The target is a DUF2487 domain-containing protein from Staphylococcaceae.

Target sequence: MLYNNRDLRVLKDEIEFVDTAIVPFSNVDFDGNLLHHANNLELIQLITIQLEKQLKGRLMITPALTAVGGDHASLVQYRDQLTEYGFKNVVSLSFDNLEIEGIHNIKINSIPISDMDNEMKISIINDEVKSVIKQIIAVWNQ

Starting minibinder: GVSQADRERVAYLANQIEEISKAGEKTPQSADDFAAHWRELVELAKKNGLNRDDVPRIAREEQ

Here is the predicted structure of the unmutated complex.
Amino acid sequence: MLYNNRDLRVLKDEIEFVDTAIVPFSNVDFDGNLLHHANNLELIQLITIQLEKQLKGRLMITPALTAVGGDHASLVQYRDQLTEYGFKNVVSLSFDNLEIEGIHNIKINSIPISDMDNEMKISIINDEVKSVIKQIIAVWNQ
Amino acid sequence: GVSQADRERVAYLANQIEEISKAGEKTPQSADDFAAHWRELVELAKKNGLNRDDVPRIAREEQ
Repeated sequence: MLYNNRDLRVLKDEIEFVDTAIVPFSNVDFDGNLLHHANNLELIQLITIQLEKQLKGRLMITPALTAVGGDHASLVQYRDQLTEYGFKNVVSLSFDNLEIEGIHNIKINSIPISDMDNEMKISIINDEVKSVIKQIIAVWNQ
Repeated sequence: GVSQADRERVAYLANQIEEISKAGEKTPQSADDFAAHWRELVELAKKNGLNRDDVPRIAREEQ
């Protein structure tokens, strides 16, 4: 389930089955590393699109959450509202090892993809998605 | 209550979904199978007034 009017129409009635919220979280600091941050934002967007396709019906992908200055306050507010709405699992997908109570963090490898051809880009995305799915399944089996 | 046929179908779908989820190979077909099975499970649950926790309970009882 993606965050759009078409998908969200049924969420209230199906929240017991759409039980896992995936929060894509990325740093977008306006510093000397802009190309690195832009690459990571593209990478996480491609991963989340494919992730939703592979586990369609059980996941909701939230709007991408971006931060500057190492701020996690918005992510904590997402956790609070998502849990209150009824999501059993709140999963952050990020490039860092985040340790926030009530959030299952899954770290993605930061791989330079912007100059790759489409075949290599797809292969990299599929490998990362496979790893992420394995970790989500581990969350479901706790 | 829930008919025996519906109980058996719920248990079958739950087991298939678990097998697909645990499989190492992720293909377009496995994604389609997951989505179809999950959708049917949701529809059976709505039809029979089942909550999320009833699904694993029924799957265990039908073993």

All structures and changes in binding described here were predicted by computation, not measured.

Step 1 made the binder mutations G24D/F34N. G24, in a loop, only grazed target K130, while F34 on helix 2 lay against target L55 and K56. The variant was predicted to bind far less tightly than the starting design, which remained the parent. It had no reliable bound structure, but a small polar amide is probably a poor substitute for a phenyl ring covering a leucine and the aliphatic part of a lysine.

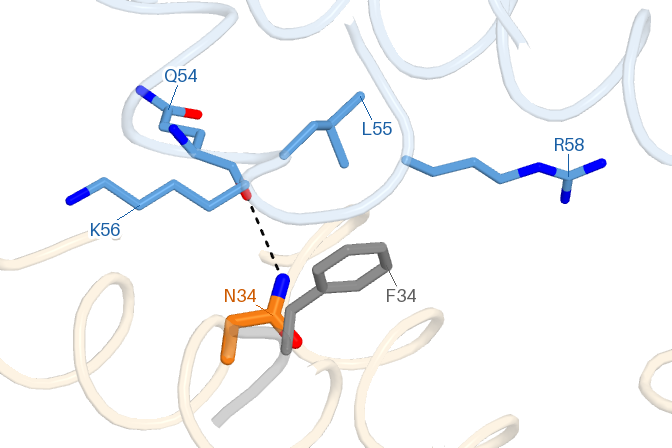
Binder F34N near target Q54, L55, K56 and R58, with the old side chain gray, the new one orange and target residues blue. These views use one predicted model apiece and draw its polar contacts as dashes; the text goes by what most predictions agree on, which may be fewer bonds.

Step 2 was K22R/F34Y. K22 on helix 1 brushed target I137 and N141, and F34 rested on target L55 and K56. The calculations indicated that the pair strongly disfavored complex formation, and they settled on no clear binding mode. Both changes look conservative, but the tyrosine hydroxyl may have been costly to bury without a partner. An effect of R22 could not be excluded.

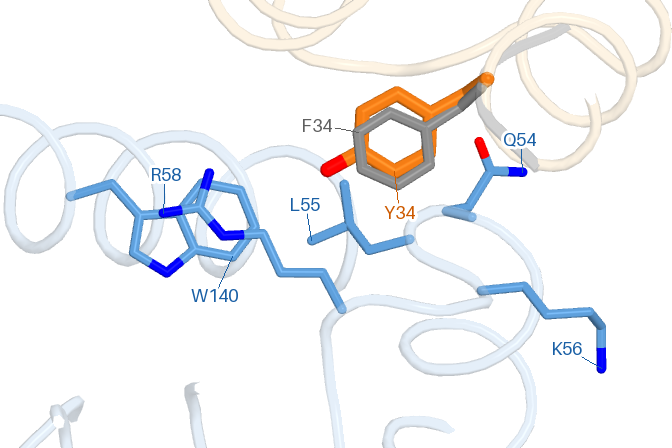
Binder F34Y, overlaid on the parent's pose, beside target L55, K56 and W140.

Step 3 introduced V42Y/N51L. V42 on helix 2 sat against target E14 and F17, and loop residue N51 lightly touched target E16 and F17. The model suggested that these mutations greatly hindered recognition of the target. No trustworthy complex emerged, though one possibility is that tyrosine was too large for the space valine filled beside target F17.

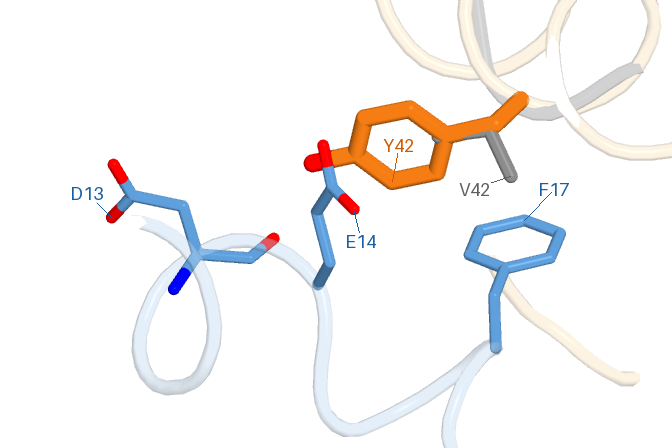
Binder V42Y, overlaid on the parent's pose, with target D13, E14 and F17.

Step 4 changed helix 2 with F34P/A35G/R39H. F34 contacted target L55 and K56, A35 also met K56, and R39 formed a salt bridge with target E14. Scoring suggested much poorer binding, and the binder could not be placed with confidence. Proline removes a backbone hydrogen bond donor and glycine adds flexibility, so together they may have disrupted the helix that carried most of the interface.

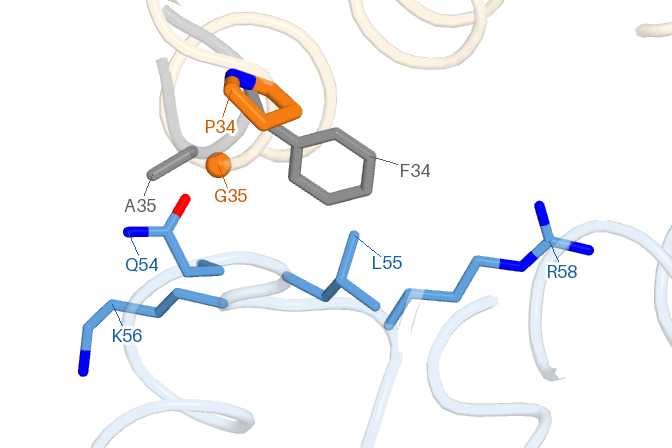
Binder F34P/A35G, overlaid on the parent's pose, near target Q54, L55, K56 and R58.

Step 5 was E18D/R39D/R52H. E18 had no consistent target contact, and R39 paired with target E14. R52 on helix 3 lay across target E16 and F17, hydrogen bonded to E16 through its own backbone, and formed a salt bridge with target D19, although it also sat near the positive target R58. The predicted result was far looser binding, with no dependable structure. Aspartate at 39 would face a like charge, and histidine at 52 lacks arginine's reach and steady positive charge, so either could have contributed.

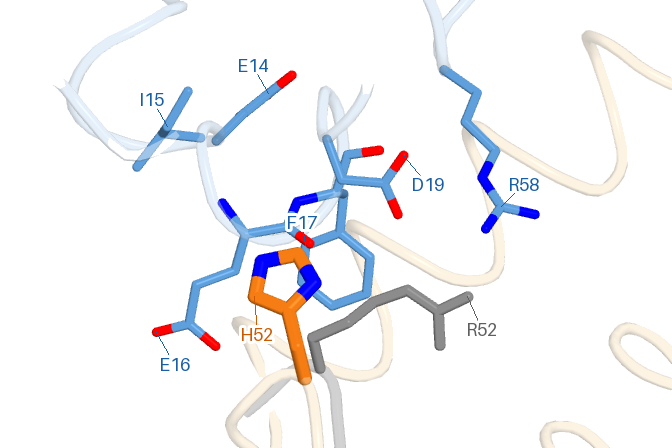
Binder R52H, overlaid on the parent's pose, with target E16, F17, D19 and R58.

Step 6 made the single mutation K22T, where the lysine had only skimmed target I137 and N141. With it in place, the binder was expected to bind better, and it became the parent. T22 packed against target I137. Nearby, binder K26 gained contact with target K130, and binder S30 and the backbone of T27 hydrogen bonded to target Q54, while A35 largely let go of target K56. A short, branched side chain plausibly suited the isoleucine better than a long charged one and helped the neighboring loop settle.

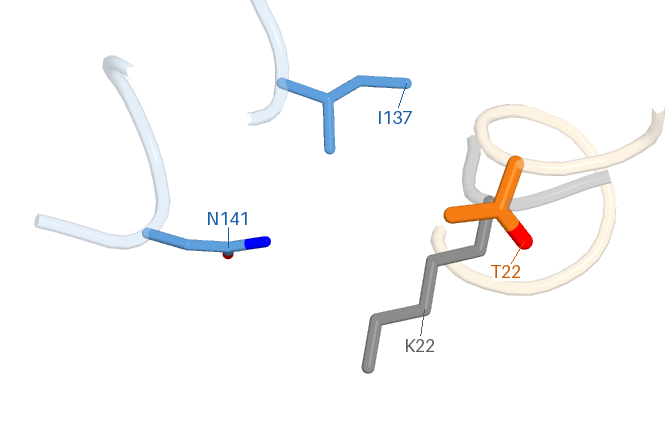
Binder K22T beside target I137 and N141.

Step 7 added T27N/F34R/A45W to that parent. The T27 backbone bonded to target Q54, F34 lay on target L55, K56 and R58, and A45 met target F17. The variant was predicted to bind much less tightly than the parent, and its position on the target was uncertain. Arginine at 34 would bring positive charge to an already basic patch, and tryptophan at 45 probably needed more room than was available.

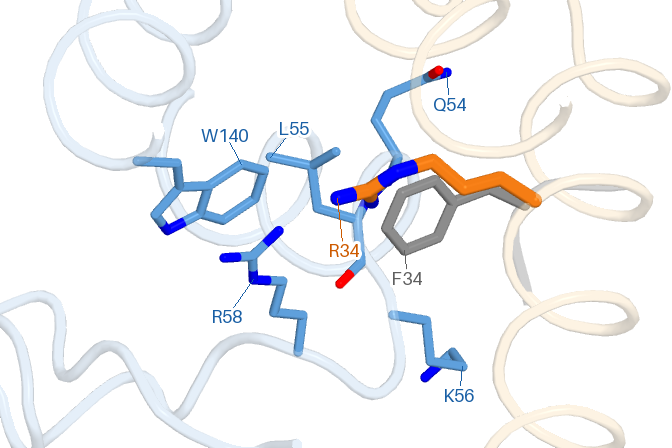
Binder F34R, overlaid on the parent's pose, among target L55, K56, R58 and W140.

Step 8 was T22M/K26S/A35Q. T22 contacted target I137, K26 stretched along target K130 and I133, and A35 was just within reach of target K56. The calculations indicated that this set heavily disfavored complex formation, leaving no credible structure to inspect. Serine may have been too short to replace the packing of lysine's methylene chain, but the larger residues at 22 and 35 were also suspects.

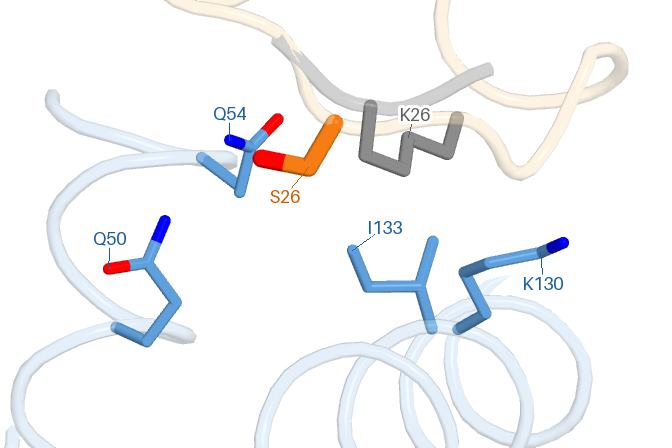
Binder K26S, overlaid on the parent's pose, near target Q54, K130 and I133.

Step 9 changed two loop positions with G24D/N51S. G24 had marginal contact with target K130, as did N51 with target E16 and F17. The model suggested enhanced recognition, and both mutations were carried forward. D24 formed a salt bridge with target K134, while S51 stayed as peripheral as the asparagine had been. The charge pair is the likelier explanation, although neither mutation was tested alone. Since G24D also appeared in step 1, this result casts suspicion on F34N there.

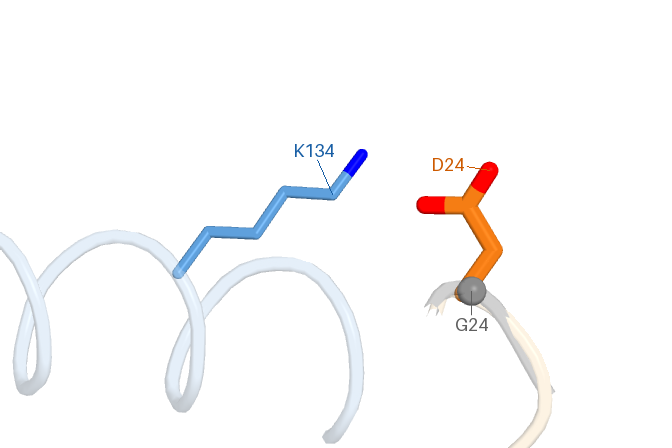
Binder G24D with target K134.

Step 10 was A45V/S51N/R52N. A45 sat on target F17, S51 grazed target E16 and F17, and R52 engaged both of those along with target D19. Scoring suggested far poorer binding, without a well-defined complex. Position 51 merely reverted to a residue that earlier parents had carried, so loss of the arginine's salt bridge or crowding by valine seems a more likely cause.

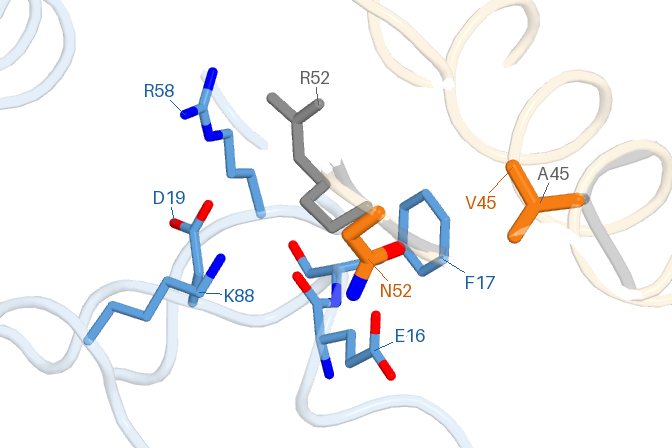
Binder R52N and A45V, overlaid on the parent's pose, with target E16, F17 and D19.

Step 11 introduced P28D/D32L/R39N, all on helix 2. Neither P28 nor D32 touched the target consistently, and R39 held its salt bridge to target E14. The prediction was tighter binding, and this variant became the parent.

The binder shifted on the target. D28 and L32 both packed against target K130, D28 formed a salt bridge with target K134, and N39 hydrogen bonded to the backbone of target Q54 and G57. Binder K26 now met target K134, A31 met target I133, F34 lay on target I137 and W140, and the S21 backbone bonded to target N141. In exchange, S21 and T22 left target I137, and D24 lost its salt bridge. An acid near the lysines, a leucine along a lysine's stem and an amide facing backbone all make chemical sense, but their separate contributions were not resolved.

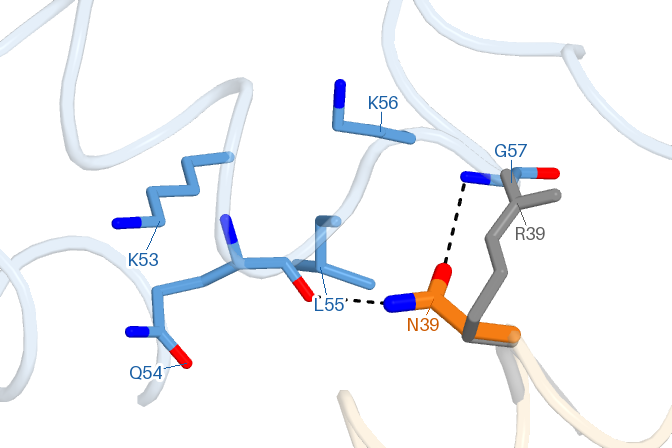
Binder R39N, with the old binder overlaid on the new pose, near target Q54, K56 and G57.

Step 12 was L50S alone, at a loop residue that only brushed target F17. With serine in place, the binder was expected to bind far worse. S50 still brushed F17, while binder V55 lost its packing against that ring. These small contact changes do not explain so large a drop. The leucine may instead have supported the binder's own fold between helices 2 and 3, which a small polar residue would do poorly.

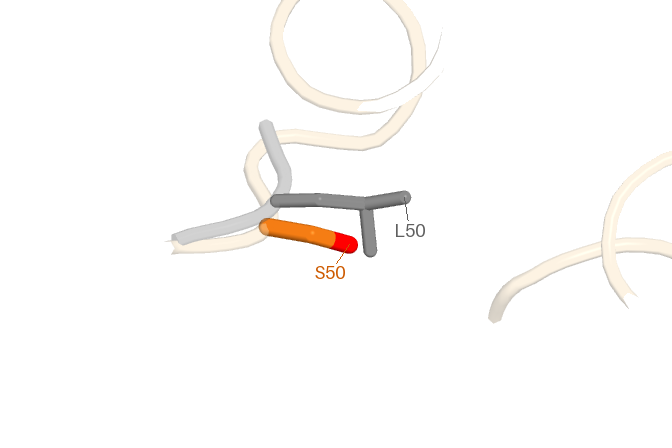
Binder L50S, with no target residue close enough to be drawn.

Step 13 combined L32I/F34Y/V55I. L32 contacted target K130, F34 covered target I137 and W140, and V55 on helix 3 rested on target F17. The variant was predicted to bind far less tightly than the parent. I32 had no stable target contact, Y34 lay on target L55 instead, and I55 scarcely reached F17. Shape evidently mattered as well as hydrophobicity in the model. Tyrosine at 34 had now accompanied a large loss in two backgrounds, though never by itself.

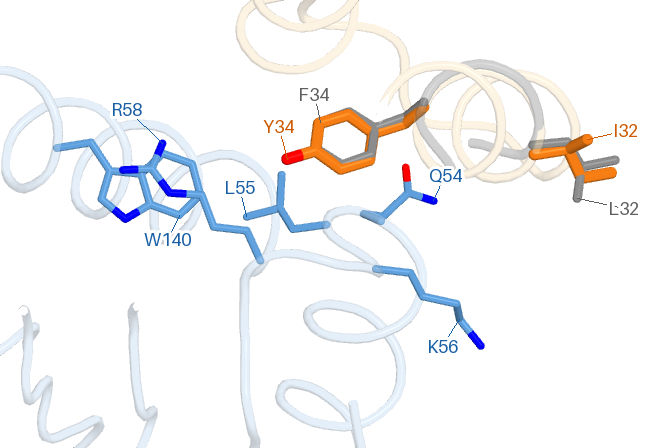
Binder F34Y and L32I, with the old binder overlaid on the new pose, near target L55, K56 and W140.

Step 14 was L32I/F34A/R52H. L32 lay along target K130, F34 on target I137 and W140, and R52 across target E16 and F17 while pairing with D19. The calculations indicated that complex formation was strongly disfavored, and no convincing arrangement was found. Alanine would leave the hydrophobic patch largely uncovered, and histidine would probably forfeit the salt bridge, weakening separate parts of the interface at once.

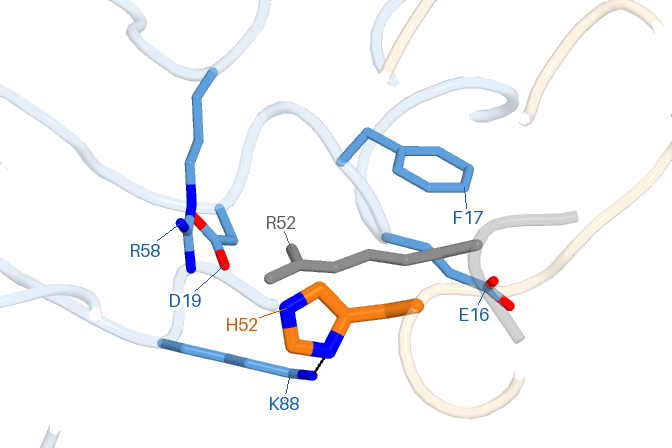
Binder R52H with target E16, F17, D19, R58 and K88.

Step 15 made the single mutation W38P. From the middle of helix 2, W38 packed against target F17, G57 and R58 and hydrogen bonded to the G57 backbone. The model suggested severely hindered recognition and gave no reliable placement. Proline removes both the broad indole surface and its NH donor, and it tends to kink helices, so the loss could reflect missing contacts, a distorted backbone or both.

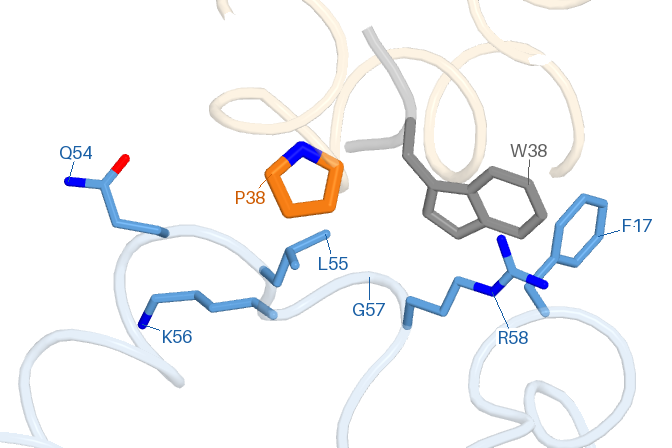
Binder W38P, overlaid on the parent's pose, near target F17, G57 and R58.

Step 16 was T22S/L50V. T22 no longer had a steady target contact in this parent, and L50 lightly touched target F17. Scoring suggested roughly unchanged binding, and the parent was kept. S22 likewise made no steady contact, and V50 still grazed F17. Binder V55 lost its packing on F17 just as in step 12, so that contact alone is unlikely to explain the L50S result. The comparison fits a need for a hydrophobic residue at 50.

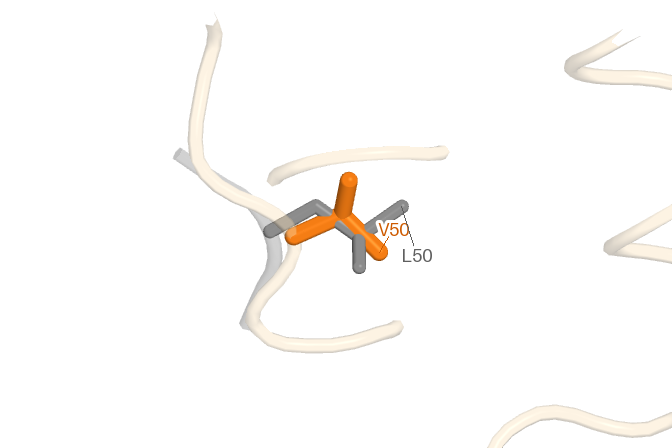
Binder L50V, with no target residue near enough to be shown.

Step 17 introduced D28E/R52I. D28 lay against target K130 and paired with target K134, while R52 engaged target E16, F17 and D19 near the like charges of target R58 and K88. The predicted result was much looser binding, with the complex left unresolved. Glutamate kept the charge at 28 but lengthened the side chain. Isoleucine could not pair with D19, and any relief of repulsion apparently did not make up for the combined changes.

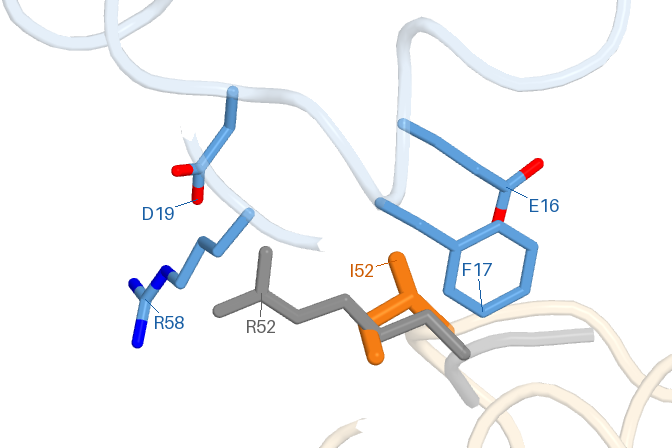
Binder R52I beside target E16, F17, D19 and R58.

Step 18 was W38A/R52N. W38 sat among target F17, G57 and R58, and R52 spanned target E16, F17 and D19. With both replaced, the binder was expected to bind far worse. A38 only grazed target L55. N52 kept the hydrogen bonding and packing with target E16 but lost F17 and the D19 salt bridge, and binder V55 also left F17. Elsewhere, binder K26 moved from target K134 to I137, A31 met target K134, and N39 bonded to the backbone of target K56. Because alanine suits a helix, this result points to the lost side chains themselves, though it does not separate them.

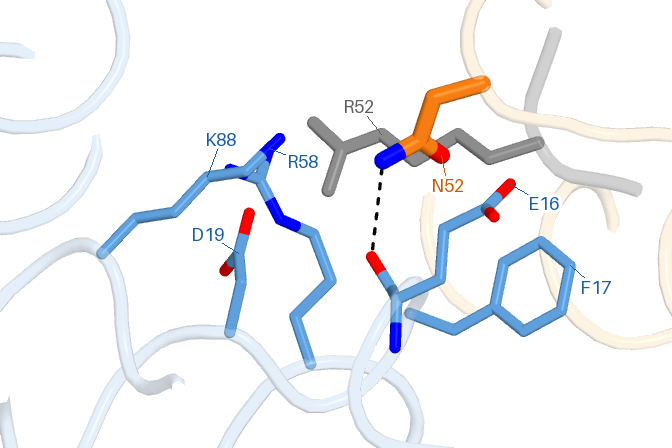
Binder R52N with target E16, F17, D19, R58 and K88.

The best design overall was the parent from step 11, carrying K22T/G24D/P28D/D32L/R39N/N51S. It was predicted to bind far better than the starting design, and its interface was modelled with confidence.

Final sequence: GVSQADRERVAYLANQIEEISTADEKTDQSALDFAAHWNELVELAKKNGLSRDDVPRIAREEQ

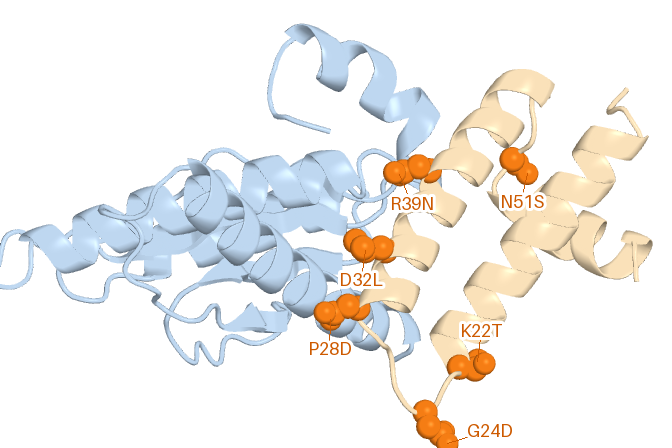
The whole final complex, with the target pale blue, the binder pale orange and side chains that differ from the start as orange spheres.

For this target, the predictions favor a binder that presents helix 2 as its main contact surface. That means phenylalanine at 34 against target I137 and W140, and tryptophan at 38 to cover target F17 and bond to the G57 backbone. Compact hydrophobic residues at 42, 45 and 55 surround the same F17. On helix 3, they favor arginine at 52, long enough to lie across target E16 and F17 and still pair with D19. Every variant that replaced binder F34, W38 or R52 ranked far worse, although only W38 was changed alone.

Around that center, the favored combination has aspartate at 28 facing target K134, leucine at 32 along target K130, and asparagine at 39 facing the backbone of target Q54 and G57. Binder K46 paired with target E14 but was never varied. Position 50 appears to need a hydrophobic side chain despite hardly touching the target. The predictions argue against proline within helix 2, bulkier residues around target F17, and assuming that a conservative swap will be harmless at a closely packed position.